The target was the Cyanovirin-N domain-containing protein from Fusarium.

Target sequence: MTEYDAVEEYYPEDPSLLIRSKINFHLAARDIELLQGHFLRAYVSWDGDWKQVTLDLDLYIGSSSEGRLVWGAKDFSWSCTKIELAKDIHGWCPTLYATSLDSRGRALRSALNLAQCIGIENGTLACSPDVRFEVEPVVNERHAILYFQVRS

Starting nanobody, numbered sequentially along the chain: QVQLVESGGGSVQAGGSLRLSCAASGQTSSVYIYGWFRQAPGKEREGVAALKIDNGRTYYADSVKGRFTVSLDNAKNTVYLQMNSLKPEDTALYYCAAMTRLSSEPTDPSLYKYWGQGTQVTVSA

Folding the sequences together gives this model.
């Protein structure tokens, strides 16, 4: 059980709350799943009901020439194989795993923590890749990421 | 080594349909993406459709969206291109191609290592 399981949706005008609506979707969503290798599907609370929402990760995630998943690029589901979504066994975050090729053609497996740039905004999933420059992970004793917070 | 053999081309009146087949053989487990390309006389080869094998992701050129469908029968190692509502501008030599590397650019013919011989599609007004 986590302290953050009860985080509710919010539409803030406060800038610090806007950043929170752009990260940590996992604290306010349930039944998080990856469909067809690139659609993030979750259920979020809206007007007292749980509503299915989706986000196409191919709009925000690609693979780099070094063979890593990266925010701010596109179409990772074309350039990667063995794509899966899994929760870190010691942490809280849904994490995207995939295999891609580096510049020498070697297969590399990498991971991307989806809570870093995905939040719940206006009752649905929203992704803001640039927010990664404004946030830092909060980790447990095993150094697994629980959630993100605004850099001090 | 992957061999690709296209079939199903022919002549049809505008508005008609054709289904192209591409039989793949050899080391087909090395293929990540199958692509369909076409080339009309005097024009550059263009990507028409593509299919990523492991997740079913598809690409279609804007000129064929809603009319063409790419599919794969894994059991037969055969790639299909269903072409509906054909237009005279669809007239071209159609090629099947296989990419044995991963890429986010399925329309770049330079990324496809293996090519079929092509099958002619002619659409009359």
């Amino acid at each position: 059980m986590t302290e953050y399981d009860a985080v509710e949706e919010y539409y803030p005008e406060d800038p610090s709350l806007l950043i929170r609506s752009k990260i940590n979707f996992h604290l306010a969503a349930r039944d998080i799943e990856l469909l067809q290798g690139h659609f993030l599907r979750a259920y979020v609370s809206w007007d007292g009901d749980w509503k299915q929402v989706t986000l196409d990760l191919d709009l925000y995630i690609g693979s780099s020439s070094e063979g890593r998943l990266v925010w701010g690029a596109k179409d990772f589901s074309w350039s990667c194989t063995k794509i899966e979504l899994a929760k870190d066994i010691h942490g809280w975050c849904p994490t995207l795993y995939a295999t891609s090729l580096d510049s020498r053609g070697r297969a590399l497996r990498s991971a991307l923590n989806l809570a870093q740039c995905i939040g719940i905004e206006n009752g649905t999933l929203a992704c803001s890749p640039d927010v990664r420059f404004e946030v830092e992970p909060v980790v447990n004793e095993r150094h697994a990421i629980l959630y993100f917070q605004v850099r001090s | 080594q992957v061999q690709l053999v296209e079939s199903g081309g022919g002549s049809v009146q505008a508005g008609g349909s054709l289904r192209l087949s591409c039989a793949a053989s050899g080391q087909t487990s090395s293929v990540y993406i199958y692509g369909w390309f076409r080339q009309a006389p005097g024009k550059e080869r263009e990507g028409v459709a593509a299919l990523k094998i492991d997740n079913g992701r598809t690409y279609y050129a804007d000129s064929v969206k809603g009319r063409f469908t790419v599919s794969l029968d894994n059991a037969k190692n055969t790639v299909y291109l269903q072409m509906n509502s054909l237009k005279p501008e669809d007239t071209a030599l159609y090629y099947c191609a296989a990419m044995t590397r991963l890429s986010s650019e399925p329309t770049d013919p330079s990324l496809y290592k293996y090519w079929g011989q092509g099958t002619q599609v002619t659409v009359s007004a």

Every structure and outcome here reflects a computational prediction of the interface, and none was measured in the laboratory.

## Variant 1

V31T+I53V+L111E was computed to be roughly neutral, so the starting nanobody remained the template, the best design so far. None of these binder positions, in CDR1, CDR2 and CDR3 respectively, touched the target consistently before or after the change, which probably explained their tolerance.

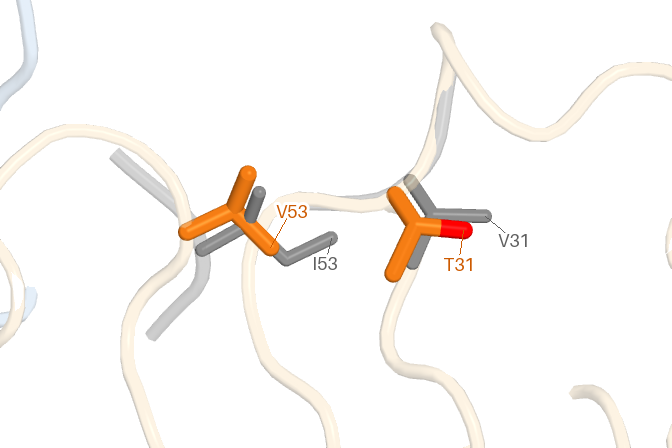
V31T and I53V, with old side chains in gray and new ones in orange; target residues, blue in close-ups, are too distant to appear here. Here and below, any dashes link polar atoms that lie close in one sampled model; the text goes by what most predictions agree on, which may be fewer bonds.

## Variant 2

L51D+N55Q+S104L was expected to hurt and was set aside. In the template, CDR2 Asn55 hydrogen-bonded to the backbone of target Ser77, while Leu51 and CDR3 Ser104 only grazed the target around Trp78. The variant could not be placed reliably. A new charge at 51, a longer amide at 55 or extra bulk at 104 could each have been responsible.

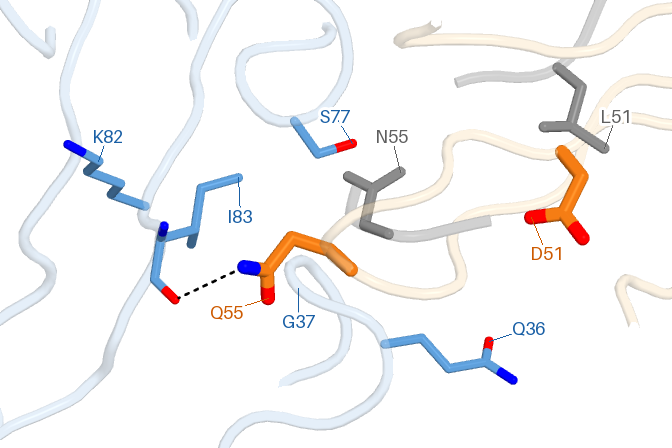
N55Q and L51D, with target Gln36, Gly37, Ser77, Lys82 and Ile83.

## Variant 3

The CDR3 pair S104A+P106V was computed to be favorable and became the template. Where Ser104 had only brushed the target, Ala104 rested against its Asp75, and Val106 kept the contact that proline had made with target Trp78. A closer fit of the loop may have explained the gain, although neither change was tested alone.

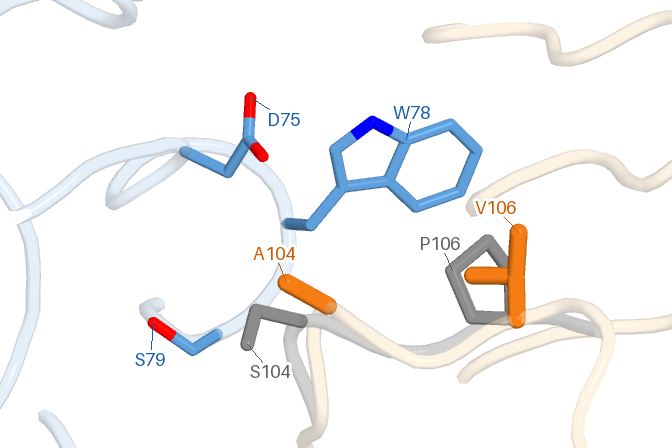
S104A and P106V beside target Asp75, Trp78 and Ser79.

## Variant 4

L102Y+S103G, also in CDR3, was expected to hurt greatly. The template's Leu102 lay against target Ser79 and Cys80, and its Ser103 skimmed target Trp78 and Ser79. No dependable arrangement emerged for the variant, which was dropped. The aromatic ring may have been too large for the site, or glycine may have loosened the loop.

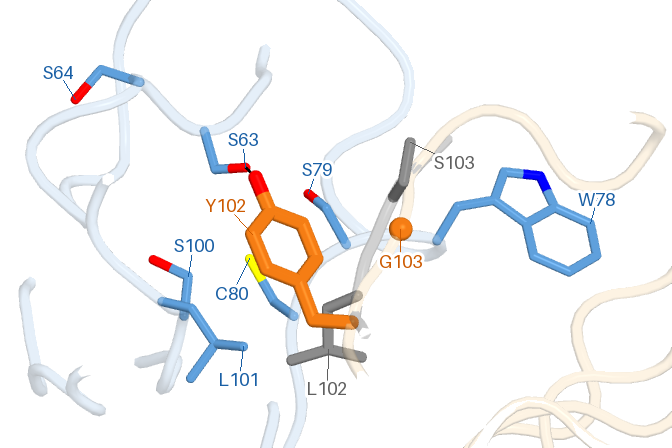
L102Y and S103G, with target residues including Trp78, Ser79, Cys80 and Leu101.

## Variant 5

On its own, R57Y was computed to be strongly unfavorable and was not kept. Arg57 in CDR2 had formed a salt bridge with target Asp58, hydrogen-bonded to target His38, and lain against both that histidine and Trp78. With tyrosine, the binding mode became uncertain. A rigid, neutral ring presumably could not replace a flexible side chain that combined packing with a positive charge.

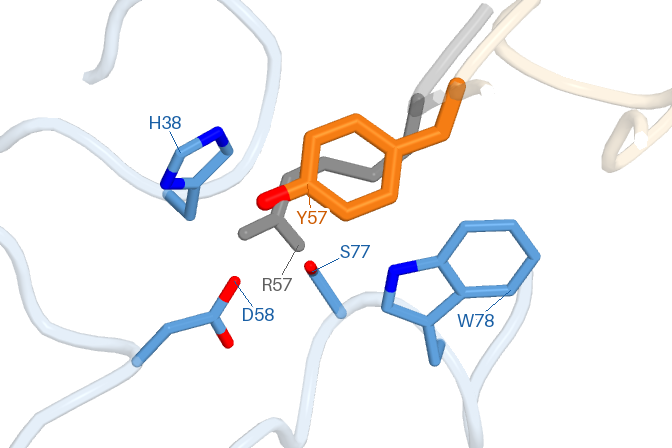
R57Y among target His38, Asp58, Ser77 and Trp78.

## Variant 6

L102P was expected to help, and it was carried forward. Leucine had touched target Ser79 and Cys80, whereas proline kept only Ser79, but its CDR3 neighbors gained contacts. Binder Arg101 now leaned on target Leu101, and binder Ser103 formed a backbone-to-backbone hydrogen bond with target Trp78. Because proline restricts the main chain, the benefit plausibly came from a better-shaped loop.

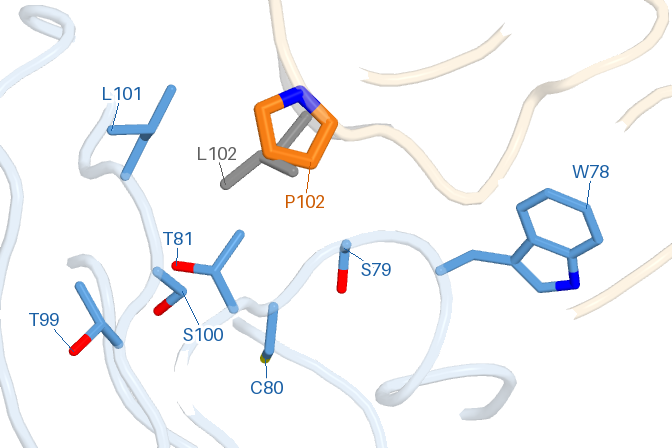
L102P, with target Trp78 to Thr81 and Thr99 to Leu101.

## Variant 7

R57Q was computed to be unfavorable, leaving the template unchanged. Like arginine, binder Gln57 lay against target His38 and Trp78 and hydrogen-bonded to Ser77, but the salt bridge with target Asp58 became a hydrogen bond. With so much else preserved, the loss pointed to the positive charge, which tyrosine had also lacked.

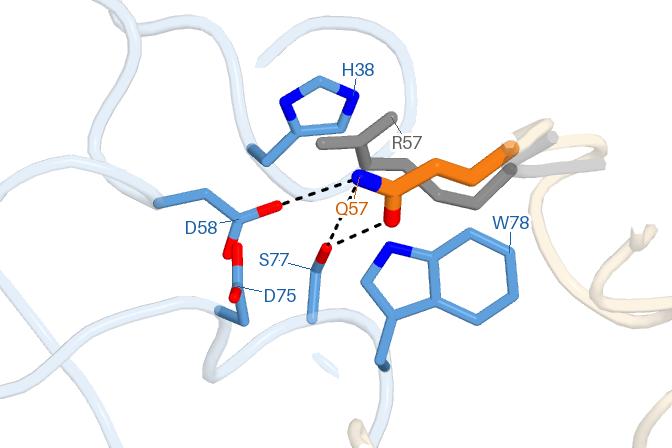
R57Q near target His38, Asp58, Asp75, Ser77 and Trp78.

## Variant 8

Y32T+I33W+V106L was expected to hurt severely and was discarded. In the template, CDR1 Tyr32 met target Thr81, while binder Ile33 and Val106 both pressed on target Trp78. The variant had no trustworthy placement. Enlarging two side chains around the same indole ring may have crowded it, though the loss of the tyrosine could also have mattered.

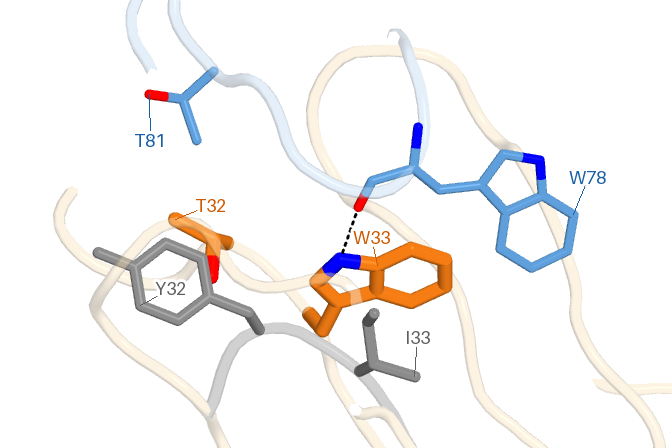
I33W and Y32T, with target Trp78 and Thr81.

## Variant 9

The single CDR2 change K52V was computed to be highly unfavorable, and the template stood. Lys52 had hydrogen-bonded to the backbone of target Ser77 and Cys80 while lying along Ser77 and Trp78. Lysine's amino group suits the exposed carbonyls at the end of a short helix. Valine has neither the reach nor the donor group, which probably explained why the complex could no longer be modelled with confidence.

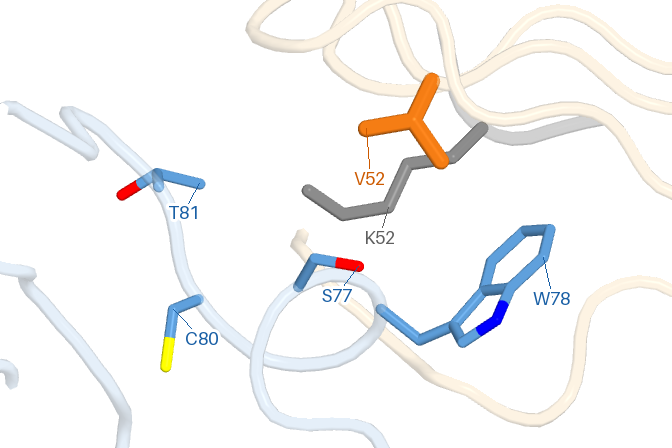
K52V facing target Ser77, Trp78, Cys80 and Thr81.

## Variant 10

I53T was expected neither to help nor to hurt appreciably, and the template was retained. Neither isoleucine nor threonine at this CDR2 position made a lasting target contact. Although it adjoined binder Lys52, the position appeared to accept a smaller, more polar side chain.

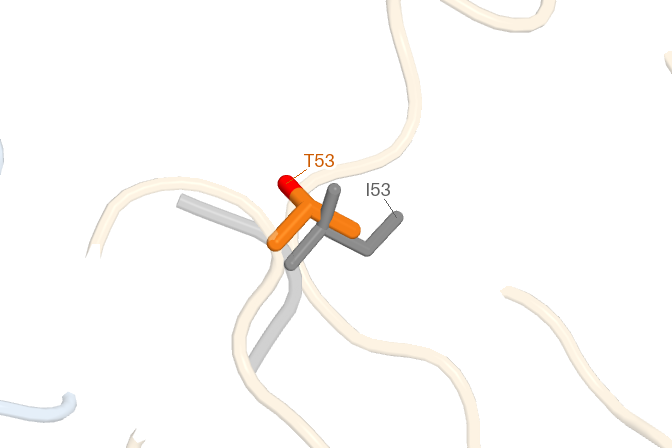
I53T, with no target residue near enough to be drawn.

## Variant 11

K52F+V106T was computed to be very unfavorable and was rejected. It replaced the lysine that bonded to the backbone of target Ser77 and Cys80, along with the valine that touched target Trp78, and left the nanobody's position unresolved. Phenylalanine's side chain cannot donate those hydrogen bonds, so the result agreed with K52V, although a hydroxyl at 106 may have added to the cost.

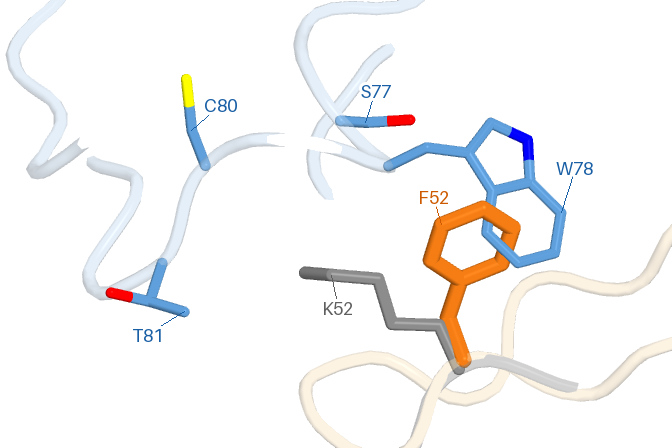
K52F laid onto the earlier design's pose, with target Ser77, Trp78, Cys80 and Thr81.

## Variant 12

Together, I53T+N55I+A104T were expected to help, and all three entered the template. Binder Ile55 gave up asparagine's hydrogen bond to the backbone of target Ser77 and instead nestled against Gly37 and Ser77. Binder Thr104 settled on target Asp75, which alanine had only grazed in the preceding template. Thr53 still made no steady contact and had been neutral alone, so the gain probably arose from improved packing at 55, 104 or both.

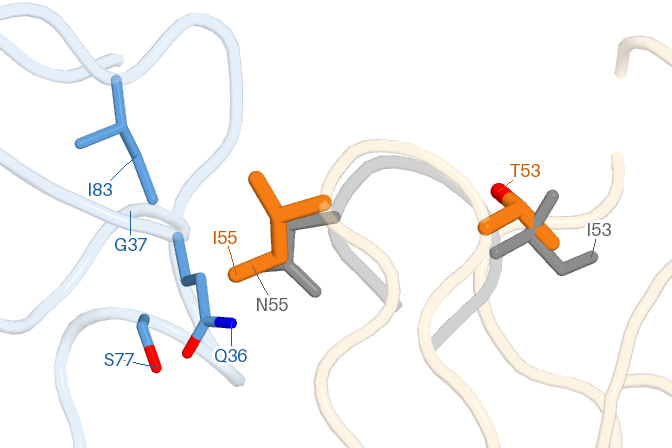
N55I and I53T, with target Gln36, Gly37, Ser77 and Ile83.

## Variant 13

I33L+I55V+T104I, one change in each CDR, was computed to be strongly unfavorable and went no further. The replaced residues had contacted target Trp78 (Ile33), Gly37 and Ser77 (Ile55), and Asp75 (Thr104). No reliable complex was obtained. Small shape differences may have added up, or a wholly nonpolar residue may have suited the aspartate poorly, but the contacts did not single out a cause.

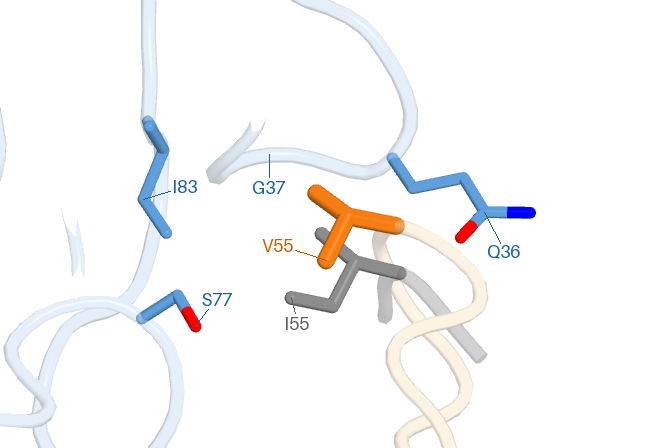
I55V beside target Gln36, Gly37, Ser77 and Ile83.

## Variant 14

Y32V+I55L was expected to hurt, so the template stayed as it was. Binder Val32 lost the contact that tyrosine had made with target Thr81. Binder Leu55 still met target Gly37 but exchanged Ser77 for Ile83. Either the shorter reach in CDR1 or the shift of the CDR2 contact away from the helix could have accounted for the decline.

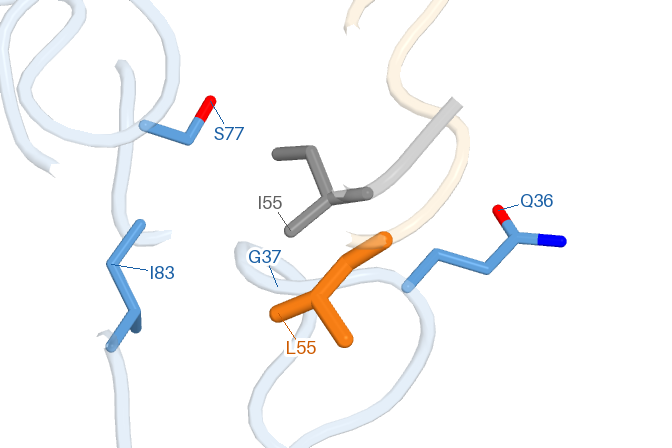
I55L, with target Gln36, Gly37, Ser77 and Ile83.

## Variant 15

Y32S+D54Y+I55L was computed to be markedly unfavorable and was not adopted. Besides replacing the binder's Tyr32 and Ile55 again, it put a large ring at CDR2 position 54, where aspartate had lightly touched the target loop from Cys80 to Lys82. The variant found no convincing fit. Crowding of that loop was one possibility, but it could not be separated from the other changes.

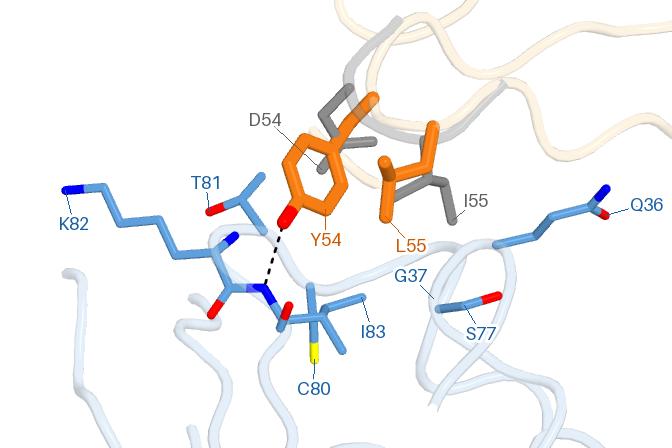
D54Y and I55L, with target residues including Gly37, Ser77 and Cys80 to Ile83.

## Variant 16

The combination I33L+I55L+S103T was expected to hurt badly and was abandoned. In the template, Ile33 touched target Trp78, Ser103 bonded to that residue's backbone, and Ile55 lay on target Gly37 and Ser77. The variant's orientation was too uncertain to assign contacts. It shared I33L with variant 13, suggesting that side-chain branching beside the tryptophan mattered, though that change was never isolated.

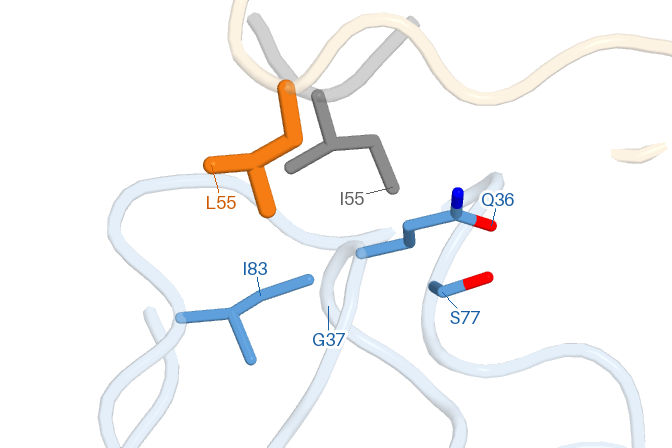
I55L near target Gln36, Gly37, Ser77 and Ile83.

## Variant 17

In CDR3, P102V+S103D was computed to be unfavorable and did not replace the template. Pro102 had rested on target Ser79 and Thr81, whereas valine touched target Ser79 and Leu101. Binder Asp103 preserved the backbone hydrogen bond with target Trp78, but binder Arg101 lost its contact with target Leu101. This fitted the idea that proline organized the loop, although the new negative charge may also have contributed.

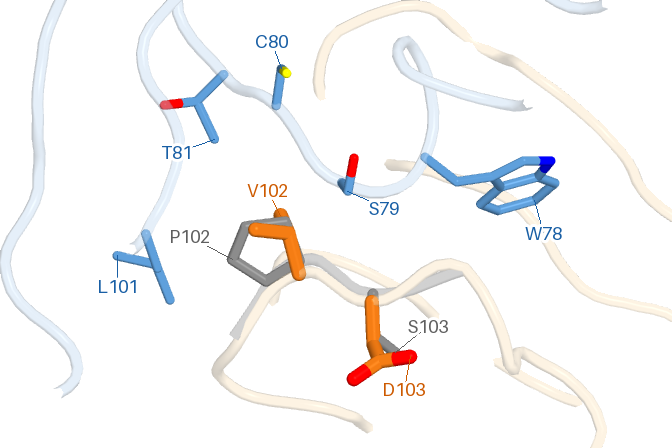
P102V and S103D, with target Trp78 to Thr81 and Leu101.

## The resulting design and the target's preferences

The best design was variant 12, which differed from the start by I53T+N55I+L102P+S104T+P106V. It was computed to be far more favorable than the starting nanobody, and its interface was predicted with confidence.

Final sequence: QVQLVESGGGSVQAGGSLRLSCAASGQTSSVYIYGWFRQAPGKEREGVAALKTDIGRTYYADSVKGRFTVSLDNAKNTVYLQMNSLKPEDTALYYCAAMTRPSTEVTDPSLYKYWGQGTQVTVSA

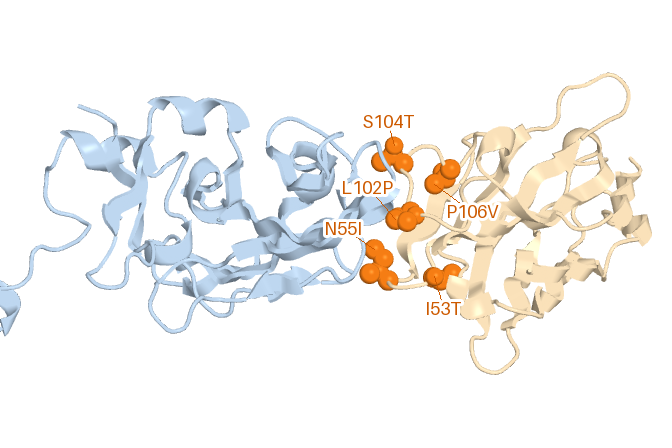
The whole final complex, with the target in pale blue, the binder in pale orange and the side chains that differ from the start as orange spheres.

The predictions favored a binder that gathered around the target's short helix from Ser77 to Ser79, surrounding Trp78 with its own Ile33, Lys52, Arg57, Tyr59 and Val106. The clearest requirements were two long, positive side chains in CDR2: lysine at 52 to bond with the target backbone, and arginine at 57 to pair with target Asp58. In CDR3, proline was preferred at 102, apparently because it positioned binder Arg101 and the backbone of Ser103. On the weaker evidence of combined changes, the predictions also favored compact, beta-branched residues: isoleucine at 55 against target Gly37 and Ser77, threonine at 104 against target Asp75, and valine at 106 against the tryptophan.

The changes most clearly disfavored were neutral replacements at binder positions 52 and 57. Variants that shortened Tyr32, reshaped Ile33, or placed tyrosine at 54 or 102 also fared poorly, though these changes always came with others. Binder positions 31, 53 and 111, which made no steady contact with the target, tolerated the changes tried.